The surface this minibinder must cover sets a mixed chemical problem. Much of it is greasy, so it rewards side chains that shed water, but acidic, basic and hydrogen-bonding groups are scattered through it. A binder has to bury oil against oil without stranding a charge or leaving a polar group unsatisfied. The target is a STAS domain-containing protein from Xanthocytophaga. Every structure and every outcome described here is computed; none has been measured in a laboratory.

Target sequence: MSKGVDIICNDQAEGVAQLTISGNLTLRNATTVKQALIEAQDKYKYLSVLLSEVNALDVSVIQIIMAAKSSNPAIQWNITLSDDIQTLLVRAGLTL

Starting binder sequence: DDEDKEDLAKILKQLLKILKKLLKEIDDEDNAKDKEKLEELKELLQLLIELVKRILKIVEKGEDVDSEGVRFIIIQIINEIEYIIEEYIDLIS

Predicted starting complex, target first:
Amino acid sequence: MSKGVDIICNDQAEGVAQLTISGNLTLRNATTVKQALIEAQDKYKYLSVLLSEVNALDVSVIQIIMAAKSSNPAIQWNITLSDDIQTLLVRAGLTL
Amino acid sequence: DDEDKEDLAKILKQLLKILKKLLKEIDDEDNAKDKEKLEELKELLQLLIELVKRILKIVEKGEDVDSEGVRFIIIQIINEIEYIIEEYIDLIS
């Protein structure tokens, strides 16, 4: 797997998909993650995004997620993060 | 602490100026050996600019913010800027 990020898009019905993002959500992978979100938003009317098995989460990717939430509130997010990452976010006043 | 919030706001404003200057320098670059990678670096800088703006809003609004948590995020932003600068230098060397 290139760069250690895994992005899978599952078509569920016409205009409906789930985008699953896992692994290393790092600066090196940030534009790959961003592009996948843009393409899924453009292709599907009803999109859910699942973040699971996240090993690393850089601040640039945190910004990508927050920006996507702000720009398209219709996206359903399911984000599972380790206690260490969650603590970092809470201490900085950032909500995913 | 109001003094800590003022200090953090100043640091964030300085970071914003640095990020915008770097973006301008990269945007003006004509001789990069990989123009796709150059565009990628510009996108990363724009992400960091927006993050700094968001954190500055949080600090200025006086929301319940752990100043040590904000300092840690600032350090992570600086580390990511250093990476971008290193990649940029490689592209123009």
């Amino acid at each position: 797997m290139s760069k250690g990020v895994d992005i899978i898009c599952n078509d569920q019905a016409e205009g409906v998909a789930q985008l699953t993002i896992s692994g290393n959500l790092t600066l090196r992978n940030a534009t790959t993650v961003k592009q996948a979100l843009i393409e899924a938003q453009d292709k599907y009317k009803y999109l859910s995004v699942l973040l699971s098995e996240v090993n690393a989460l850089d601040v640039s990717v945190i910004q990508i997620i927050m920006a996507a939430k702000s720009s398209n509130p219709a996206i359903q997010w399911n984000i599972t993060l380790s206690d260490d990452i969650q603590t970092l976010l809470v201490r900085a006043g950032l909500t995913l | 602490d109001d003094e800590d919030k003022e200090d953090l706001a100043k640091i964030l404003k300085q970071l914003l100026k640095i990020l915008k200057k770097l973006l301008k320098e990269i945007d003006d670059e004509d001789n990069a050996k990989d123009k796709e990678k150059l565009e990628e670096l510009k996108e990363l800088l724009q992400l960091l600019i927006e993050l700094v703006k968001r954190i500055l809003k949080i600090v200025e609004k006086g929301e319940d913010v752990d100043s040590e948590g904000v300092r840690f995020i600032i350090i992570q932003i600086i580390n990511e800027i250093e990476y971008i600068i290193e990649e940029y230098i490689d592209l123009i060397s």

On the target, Leu27, Val59, Met66, Leu88 and Leu94 supply grease, Thr31, Ser60 and Gln63 offer polar groups, and Asp58, Arg28 and Arg91 carry charge. The binder meets them mainly with its second and third helices. The starting design is the first running best.

## Leu51, Phe72 and Ile77

On the binder's second helix, Leu51 packs against the target's Val59 and Gln63. On the third, Phe72 covers the target's Leu88 and Ile77 grazes Val59. What happens if all three become more polar at once, with Leu51→Gln, Phe72→Tyr and Ile77→Gln?

The variant is predicted to be strongly deleterious, and the running best stays. The model no longer settles on a reliable placement, so there are no new contacts to read. Adding polarity at three greasy positions probably costs more than it returns, though the trio cannot be separated.

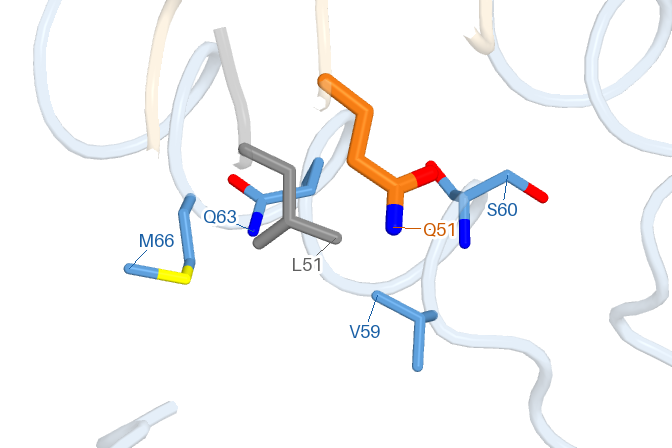
Leu51→Gln on the binder, old side chain gray and new one orange, with the target's Val59, Ser60, Gln63 and Met66 in blue. Throughout, dashed lines are the polar contacts of just the one model drawn; the text counts only contacts that most of the models share.

## Leu48, Ile77 and Glu80

Binder Glu80 is a busy residue on the third helix. It packs on the target's Leu27 and Val59 and hydrogen-bonds to Ser60 and to the backbone of Val59 and Ser60, yet it also sits near the like-charged Asp58. Would a greasy side chain be more at home? This variant makes Glu80→Leu, along with Leu48→Val and Ile77→His, two positions that only brush the target around Val59.

Binding is predicted to be severely impaired, so nothing is carried forward. No dependable pose emerges. Leucine cannot make the side-chain hydrogen bonds of Glu80, a likely part of the loss, but the other changes may contribute.

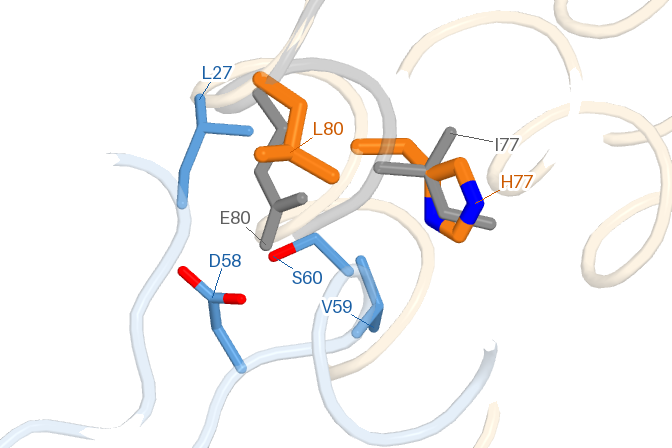
Glu80→Leu and Ile77→His on the binder, beside the target's Leu27, Asp58, Val59 and Ser60.

## Leu44, Ile77 and Glu80

Suppose Glu80 becomes a branched greasy residue instead, Glu80→Ile, while Ile77→Lys adds a positive charge near Val59 and Leu44→Ser trims a second-helix leucine that packs on the target's Leu27 and Thr31. Does this combination fare any differently?

Predicted affinity decreases sharply, and the running best is unchanged. Again the binder has no trustworthy placement. The variant gives up greasy surface at Leu44 and hydrogen-bonding ability at Glu80, either of which could hurt.

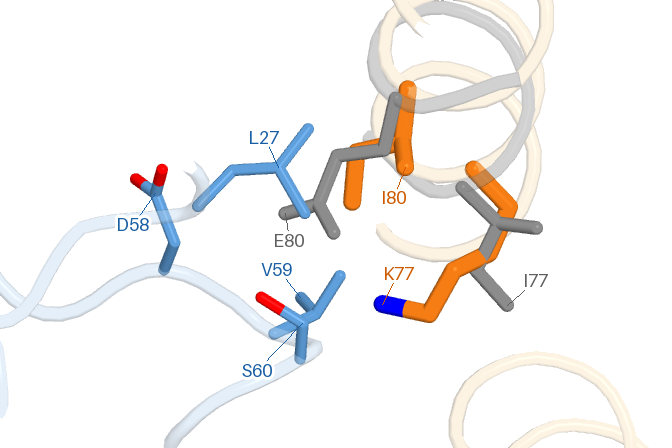
Glu80→Ile and Ile77→Lys, with the variant laid onto the earlier design's pose, near the target's Leu27, Asp58, Val59 and Ser60.

## Glu43

Glu43, on the second helix, makes only light contact with the target's Thr31. Can such a marginal residue have its charge reversed, Glu43→Lys, without much consequence?

This single change is predicted to be strongly deleterious, and it is set aside. The pose becomes unreliable. One faint contact does not explain so large an effect; the reversal of charge is the plainest suspect.

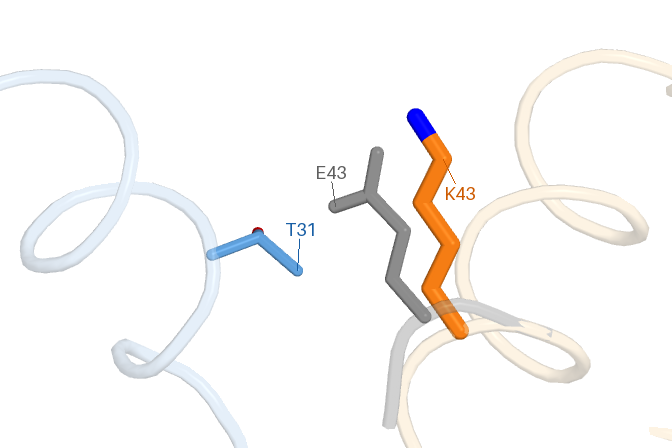
Glu43→Lys on the binder, facing the target's Thr31.

## Arg54

Further along the second helix, the long side chain of Arg54 lies against the target's Met66. How much does that length matter if Arg54→Ser cuts it short?

The variant is predicted to diminish binding, a plain loss though not a collapse, and the running best remains. Serine manages only slight contact with the target's Gln63 and Met66. It is probably too small to replace the surface that arginine covered.

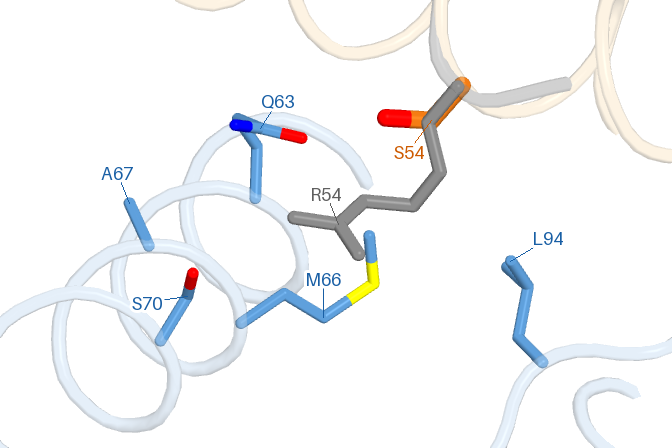
Arg54→Ser on the binder, with the target's Gln63, Met66, Ala67, Ser70 and Leu94.

## Gly69, Glu80 and Tyr83

Could aromatic bulk serve where Glu80 hydrogen-bonds to Ser60? Here Glu80→Tyr comes with Gly69→Trp, at a glycine that skims the target's Arg91 and Ala92, and Tyr83→Ile, at a tyrosine that packs on the target's Leu27 and Arg28.

The trio is predicted to impair binding greatly, and the design before it is kept. The model finds no convincing pose. Two large rings arrive where there were smaller side chains, so crowding is a reasonable guess, but no single change can be blamed.

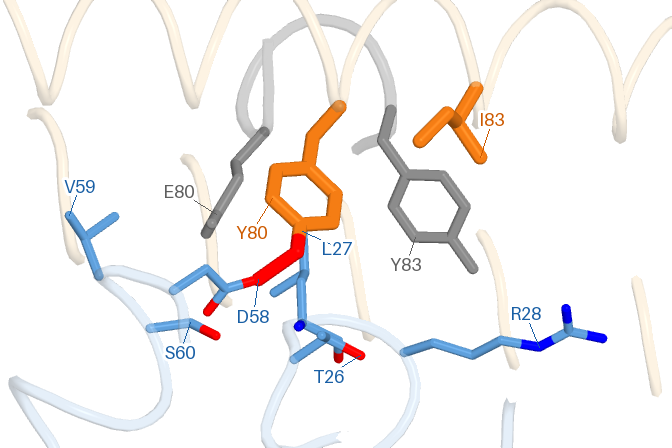
Glu80→Tyr and Tyr83→Ile on the binder, near the target's Thr26, Leu27, Arg28, Asp58, Val59 and Ser60.

## Glu50

Glu50 on the second helix lightly touches the target's Gln63. Does its negative charge do anything useful, or would the neutral, similarly sized Glu50→Gln serve as well?

The change is predicted to be neutral, and the running best keeps its glutamate. Glutamine packs more fully on Gln63, and binder Leu48 gains contact with the target's Ser60, yet no net gain follows. The charge at this position seems to matter little.

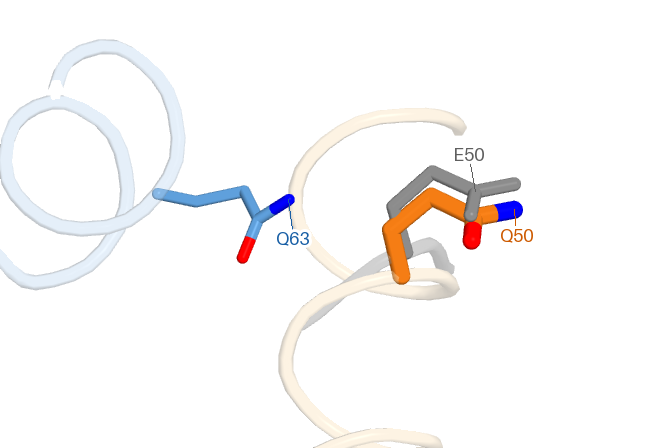
Glu50→Gln on the binder, beside the target's Gln63.

## Leu51 alone

Return to Leu51, packed on the target's Val59 and Gln63. What if it stays nonpolar but loses most of its bulk, as Leu51→Ala?

This variant is predicted to improve binding and becomes the running best. Alanine still packs on both target residues, while binder Leu47 reaches Ser60, Ile55 reaches Leu94 and Ile58 reaches Gly93. Glu80 gives up its packing on Val59 and a hydrogen bond to the backbone of Ser60. A smaller side chain may let its neighbors sit closer.

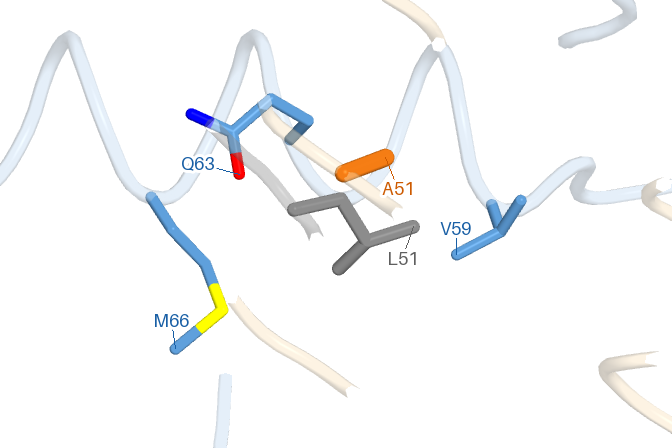
Leu51→Ala on the binder, with the target's Val59, Gln63 and Met66.

## Glu50, Arg54 and Glu80

In the new running best, Glu50 packs on the target's Gln63, Arg54 hydrogen-bonds to Gln63 and packs on Met66, and Glu80 packs on Leu27 and Asp58 while hydrogen-bonding to Ser60. Can Glu50→Thr, Arg54→Tyr and Glu80→Trp hold this together?

Predicted affinity decreases heavily, and the running best stands. Thr50 keeps its contact and Tyr54 packs on the target's Gln63 and Leu94. Trp80 covers Thr26, Leu27 and Arg28 and hydrogen-bonds to Asp58, but the bond to Ser60 is gone. Binder Glu40 also loses its hold on Thr31. More aromatic surface apparently does not make up for these polar losses.

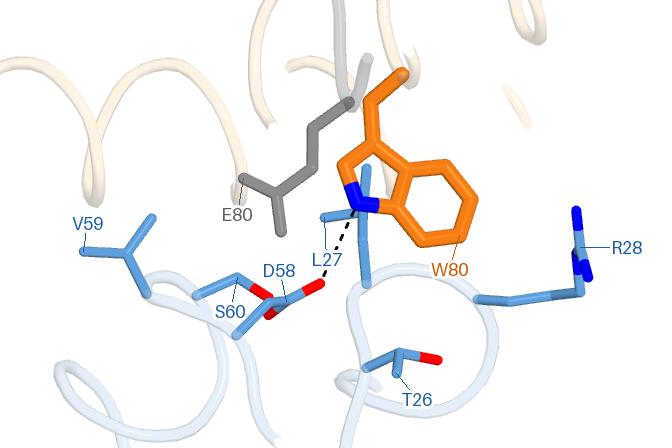
Glu80→Trp on the binder, near the target's Thr26, Leu27, Arg28, Asp58, Val59 and Ser60.

## Arg54, Ile55 and Glu80

Perhaps milder replacements do better. Consider Arg54→Gln, Glu80→His and Ile55→Met, the last at a second-helix residue packed on the target's Val59 and Leu94. Is the interface preserved?

The combination is predicted to be deleterious, so it is not adopted. Gln54 still packs on Met66 but loses the hydrogen bond to Gln63, and Met55 keeps only Leu94. His80 hydrogen-bonds to Asp58 rather than Ser60. Fewer polar links to the target may explain the decline, though the share of each change is unknown.

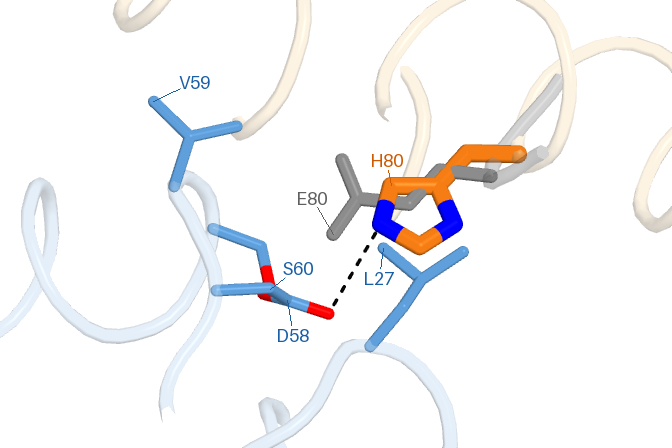
Glu80→His on the binder, with the target's Leu27, Asp58, Val59 and Ser60.

## Ile73

Ile73, on the third helix, packs on the target's Ala92. What becomes of this greasy spot when Ile73→Arg brings in a long, charged side chain?

The variant is predicted to impair binding, and the isoleucine stays. Arg73 hydrogen-bonds to the backbone of the target's Leu57, and binder Gln76 gains a bond to Asp58, but the packing on Ala92 disappears and binder Leu47 loses Ser60 and Gln63. Putting charge in a mostly greasy pocket is a likely cost.

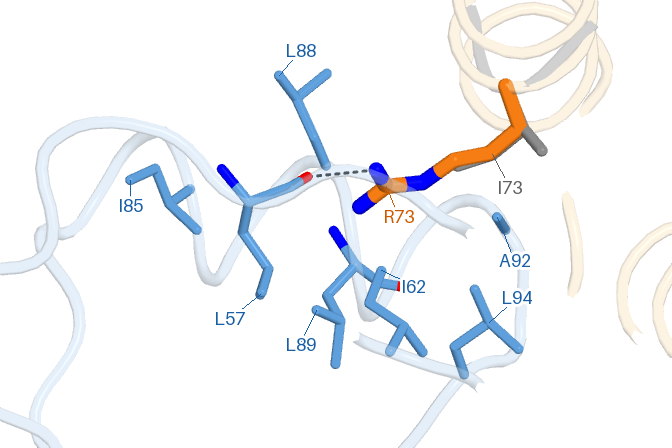
Ile73→Arg on the binder, among the target's Leu57, Ile62, Ile85, Leu88, Leu89, Ala92 and Leu94.

## Gln76

One turn along the third helix, Gln76 hydrogen-bonds to the backbone of the target's Leu57 and Val59 and packs on Asp58. Is it better to trade those bonds for grease, with Gln76→Leu?

The trade is predicted to be neutral, and the running best is left alone. Leu76 packs on Val59, binder Ile77 joins it there, and Glu80 regains a bond to the backbone of Ser60. Greasy contact seems roughly to repay the lost hydrogen bonds.

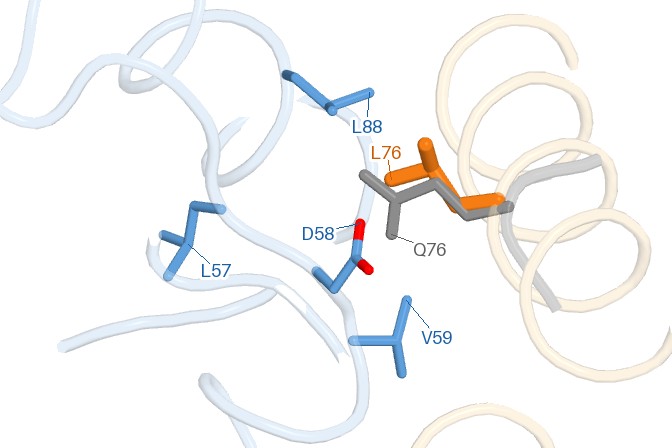
Gln76→Leu on the binder, with the target's Leu57, Asp58, Val59 and Leu88.

## Glu43, Glu50 and Asp64

Now three acidic positions change together: Glu43→Asp, beside the target's Thr31; Glu50→Ala, packed on Gln63; and Asp64→Glu, in a loop that grazes Val90 and Gly93. Do these small adjustments shift anything?

They are predicted to be neutral as a set, and the running best holds. Ala50 still packs on Gln63, Asp43 has no steady contact with the target, and Glu64 only skims Val90. Keeping the negative charge at 43 and 64 may be part of why little changes.

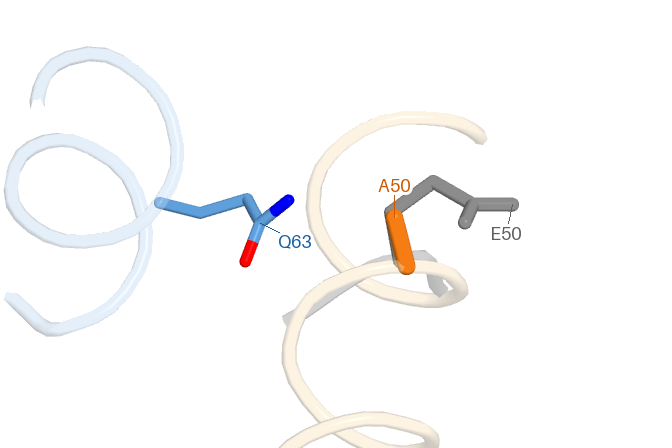
Glu50→Ala on the binder, next to the target's Gln63.

## Tyr83

Tyr83, on the third helix, packs on the target's Leu27 and on the positively charged Arg28. Would Tyr83→Glu, which swaps a ring for a negative charge, suit the site?

Predicted affinity increases, and the variant becomes the running best. Glu83 still packs on both target residues and adds a salt bridge with Arg28. Some second-helix contacts fall away, including Ile55 on Leu94, while Glu80 packs on Val59 again. The pairing of opposite charges is the probable benefit.

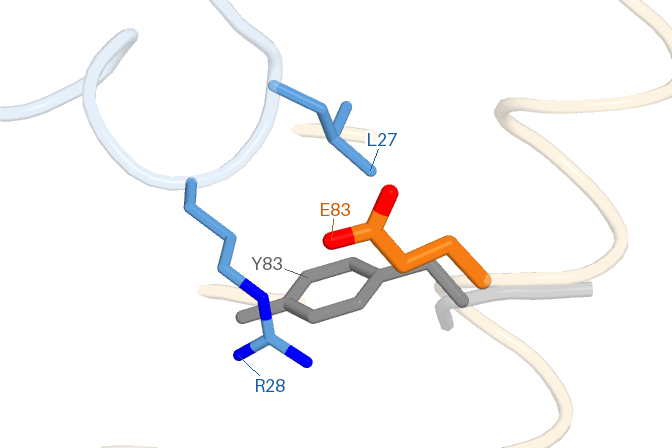
Tyr83→Glu on the binder, with the target's Leu27 and Arg28.

## Ile73 again

With the background altered, Ile73 now packs on the target's Val59 as well as Ala92. Does Ile73→Arg behave differently here?

It is predicted to be strongly deleterious, a larger loss than in the earlier background, and the running best is retained. Arg73 packs on Leu88 but forfeits both former contacts, and a salt bridge between binder Glu43 and the target's Lys34 is lost. A charged side chain again looks like a poor substitute for a greasy one.

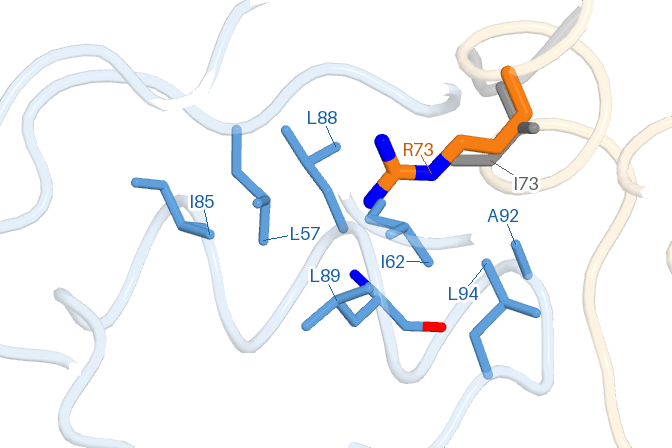
Ile73→Arg in the later background, among the target's Leu57, Ile62, Ile85, Leu88, Leu89, Ala92 and Leu94.

## Val65, Gln76 and Ser93

Gln76 now has only slight contact with the target's Asp58 and Val59. Val65, in a loop, packs on Ala92 and Gly93, while Ser93, at the chain's end, has no steady contact. What follows from Gln76→Met, Val65→Asn and Ser93→Asn together?

The variant is predicted to boost binding and becomes the running best. Met76 packs on the target's Asp58, Val59 and Leu88; Asn65 keeps Ala92 alone, and Asn93 touches nothing steadily. Binder Ile73 also gains Leu94. The long, greasy methionine offers the clearest contact gain, but no variant isolates its effect.

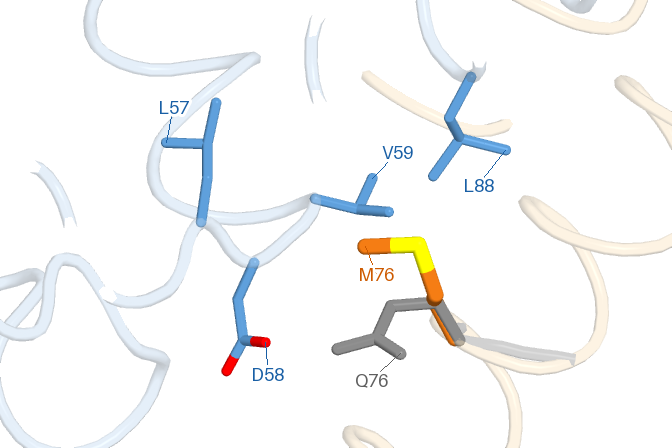
Gln76→Met on the binder, with the target's Leu57, Asp58, Val59 and Leu88.

## The design that results

This last variant is the best overall, and it is predicted to bind far better than the start. It carries Leu51→Ala, Tyr83→Glu, Val65→Asn, Gln76→Met and Ser93→Asn.

Final binder sequence: DDEDKEDLAKILKQLLKILKKLLKEIDDEDNAKDKEKLEELKELLQLLIEAVKRILKIVEKGEDNDSEGVRFIIIMIINEIEEIIEEYIDLIN

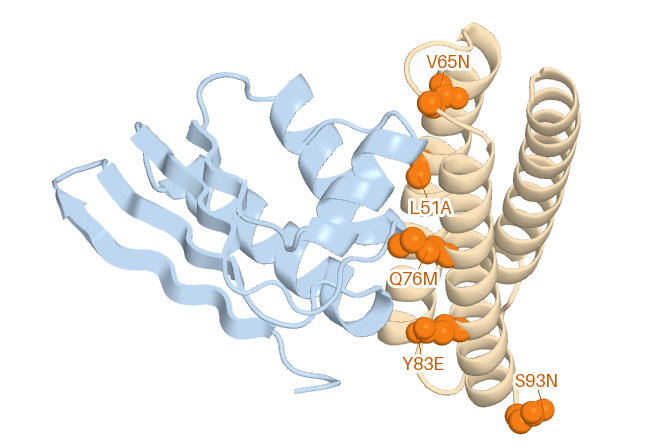
The whole final complex, target pale blue and binder pale orange, with the side chains that differ from the start as orange spheres.

## What this target wants from a binder

The predictions favor a greasy core with polar anchors around it. On the third helix, position 73 needs a nonpolar side chain against the target's Val59, Ala92 and Leu94; arginine fails there in two backgrounds. Position 76 accepts leucine without loss and carries methionine in the final design. Phe72, on Leu88, is best left greasy, though its only test came in company. On the second helix, position 51 favors small, nonpolar alanine.

Among the anchors, Glu80 stands out. Every variant replacing it does worse, consistent with a need for its hydrogen bonds to Ser60, although other changes were always present. Position 54 wants arginine's reach to Gln63 and Met66; serine alone is too little. Position 83 favors glutamate near Arg28, even though the salt bridge is not seen in the final pose. Position 43 should stay acidic, since lysine is costly, while position 50 is forgiving. Glu40 on Thr31, and Asp66 and Glu68 on Arg91, look valuable in the final pose but were never varied. Above all, avoid charge in the greasy core, positive charge at 43, and trading away the bonds to Ser60 for bulk.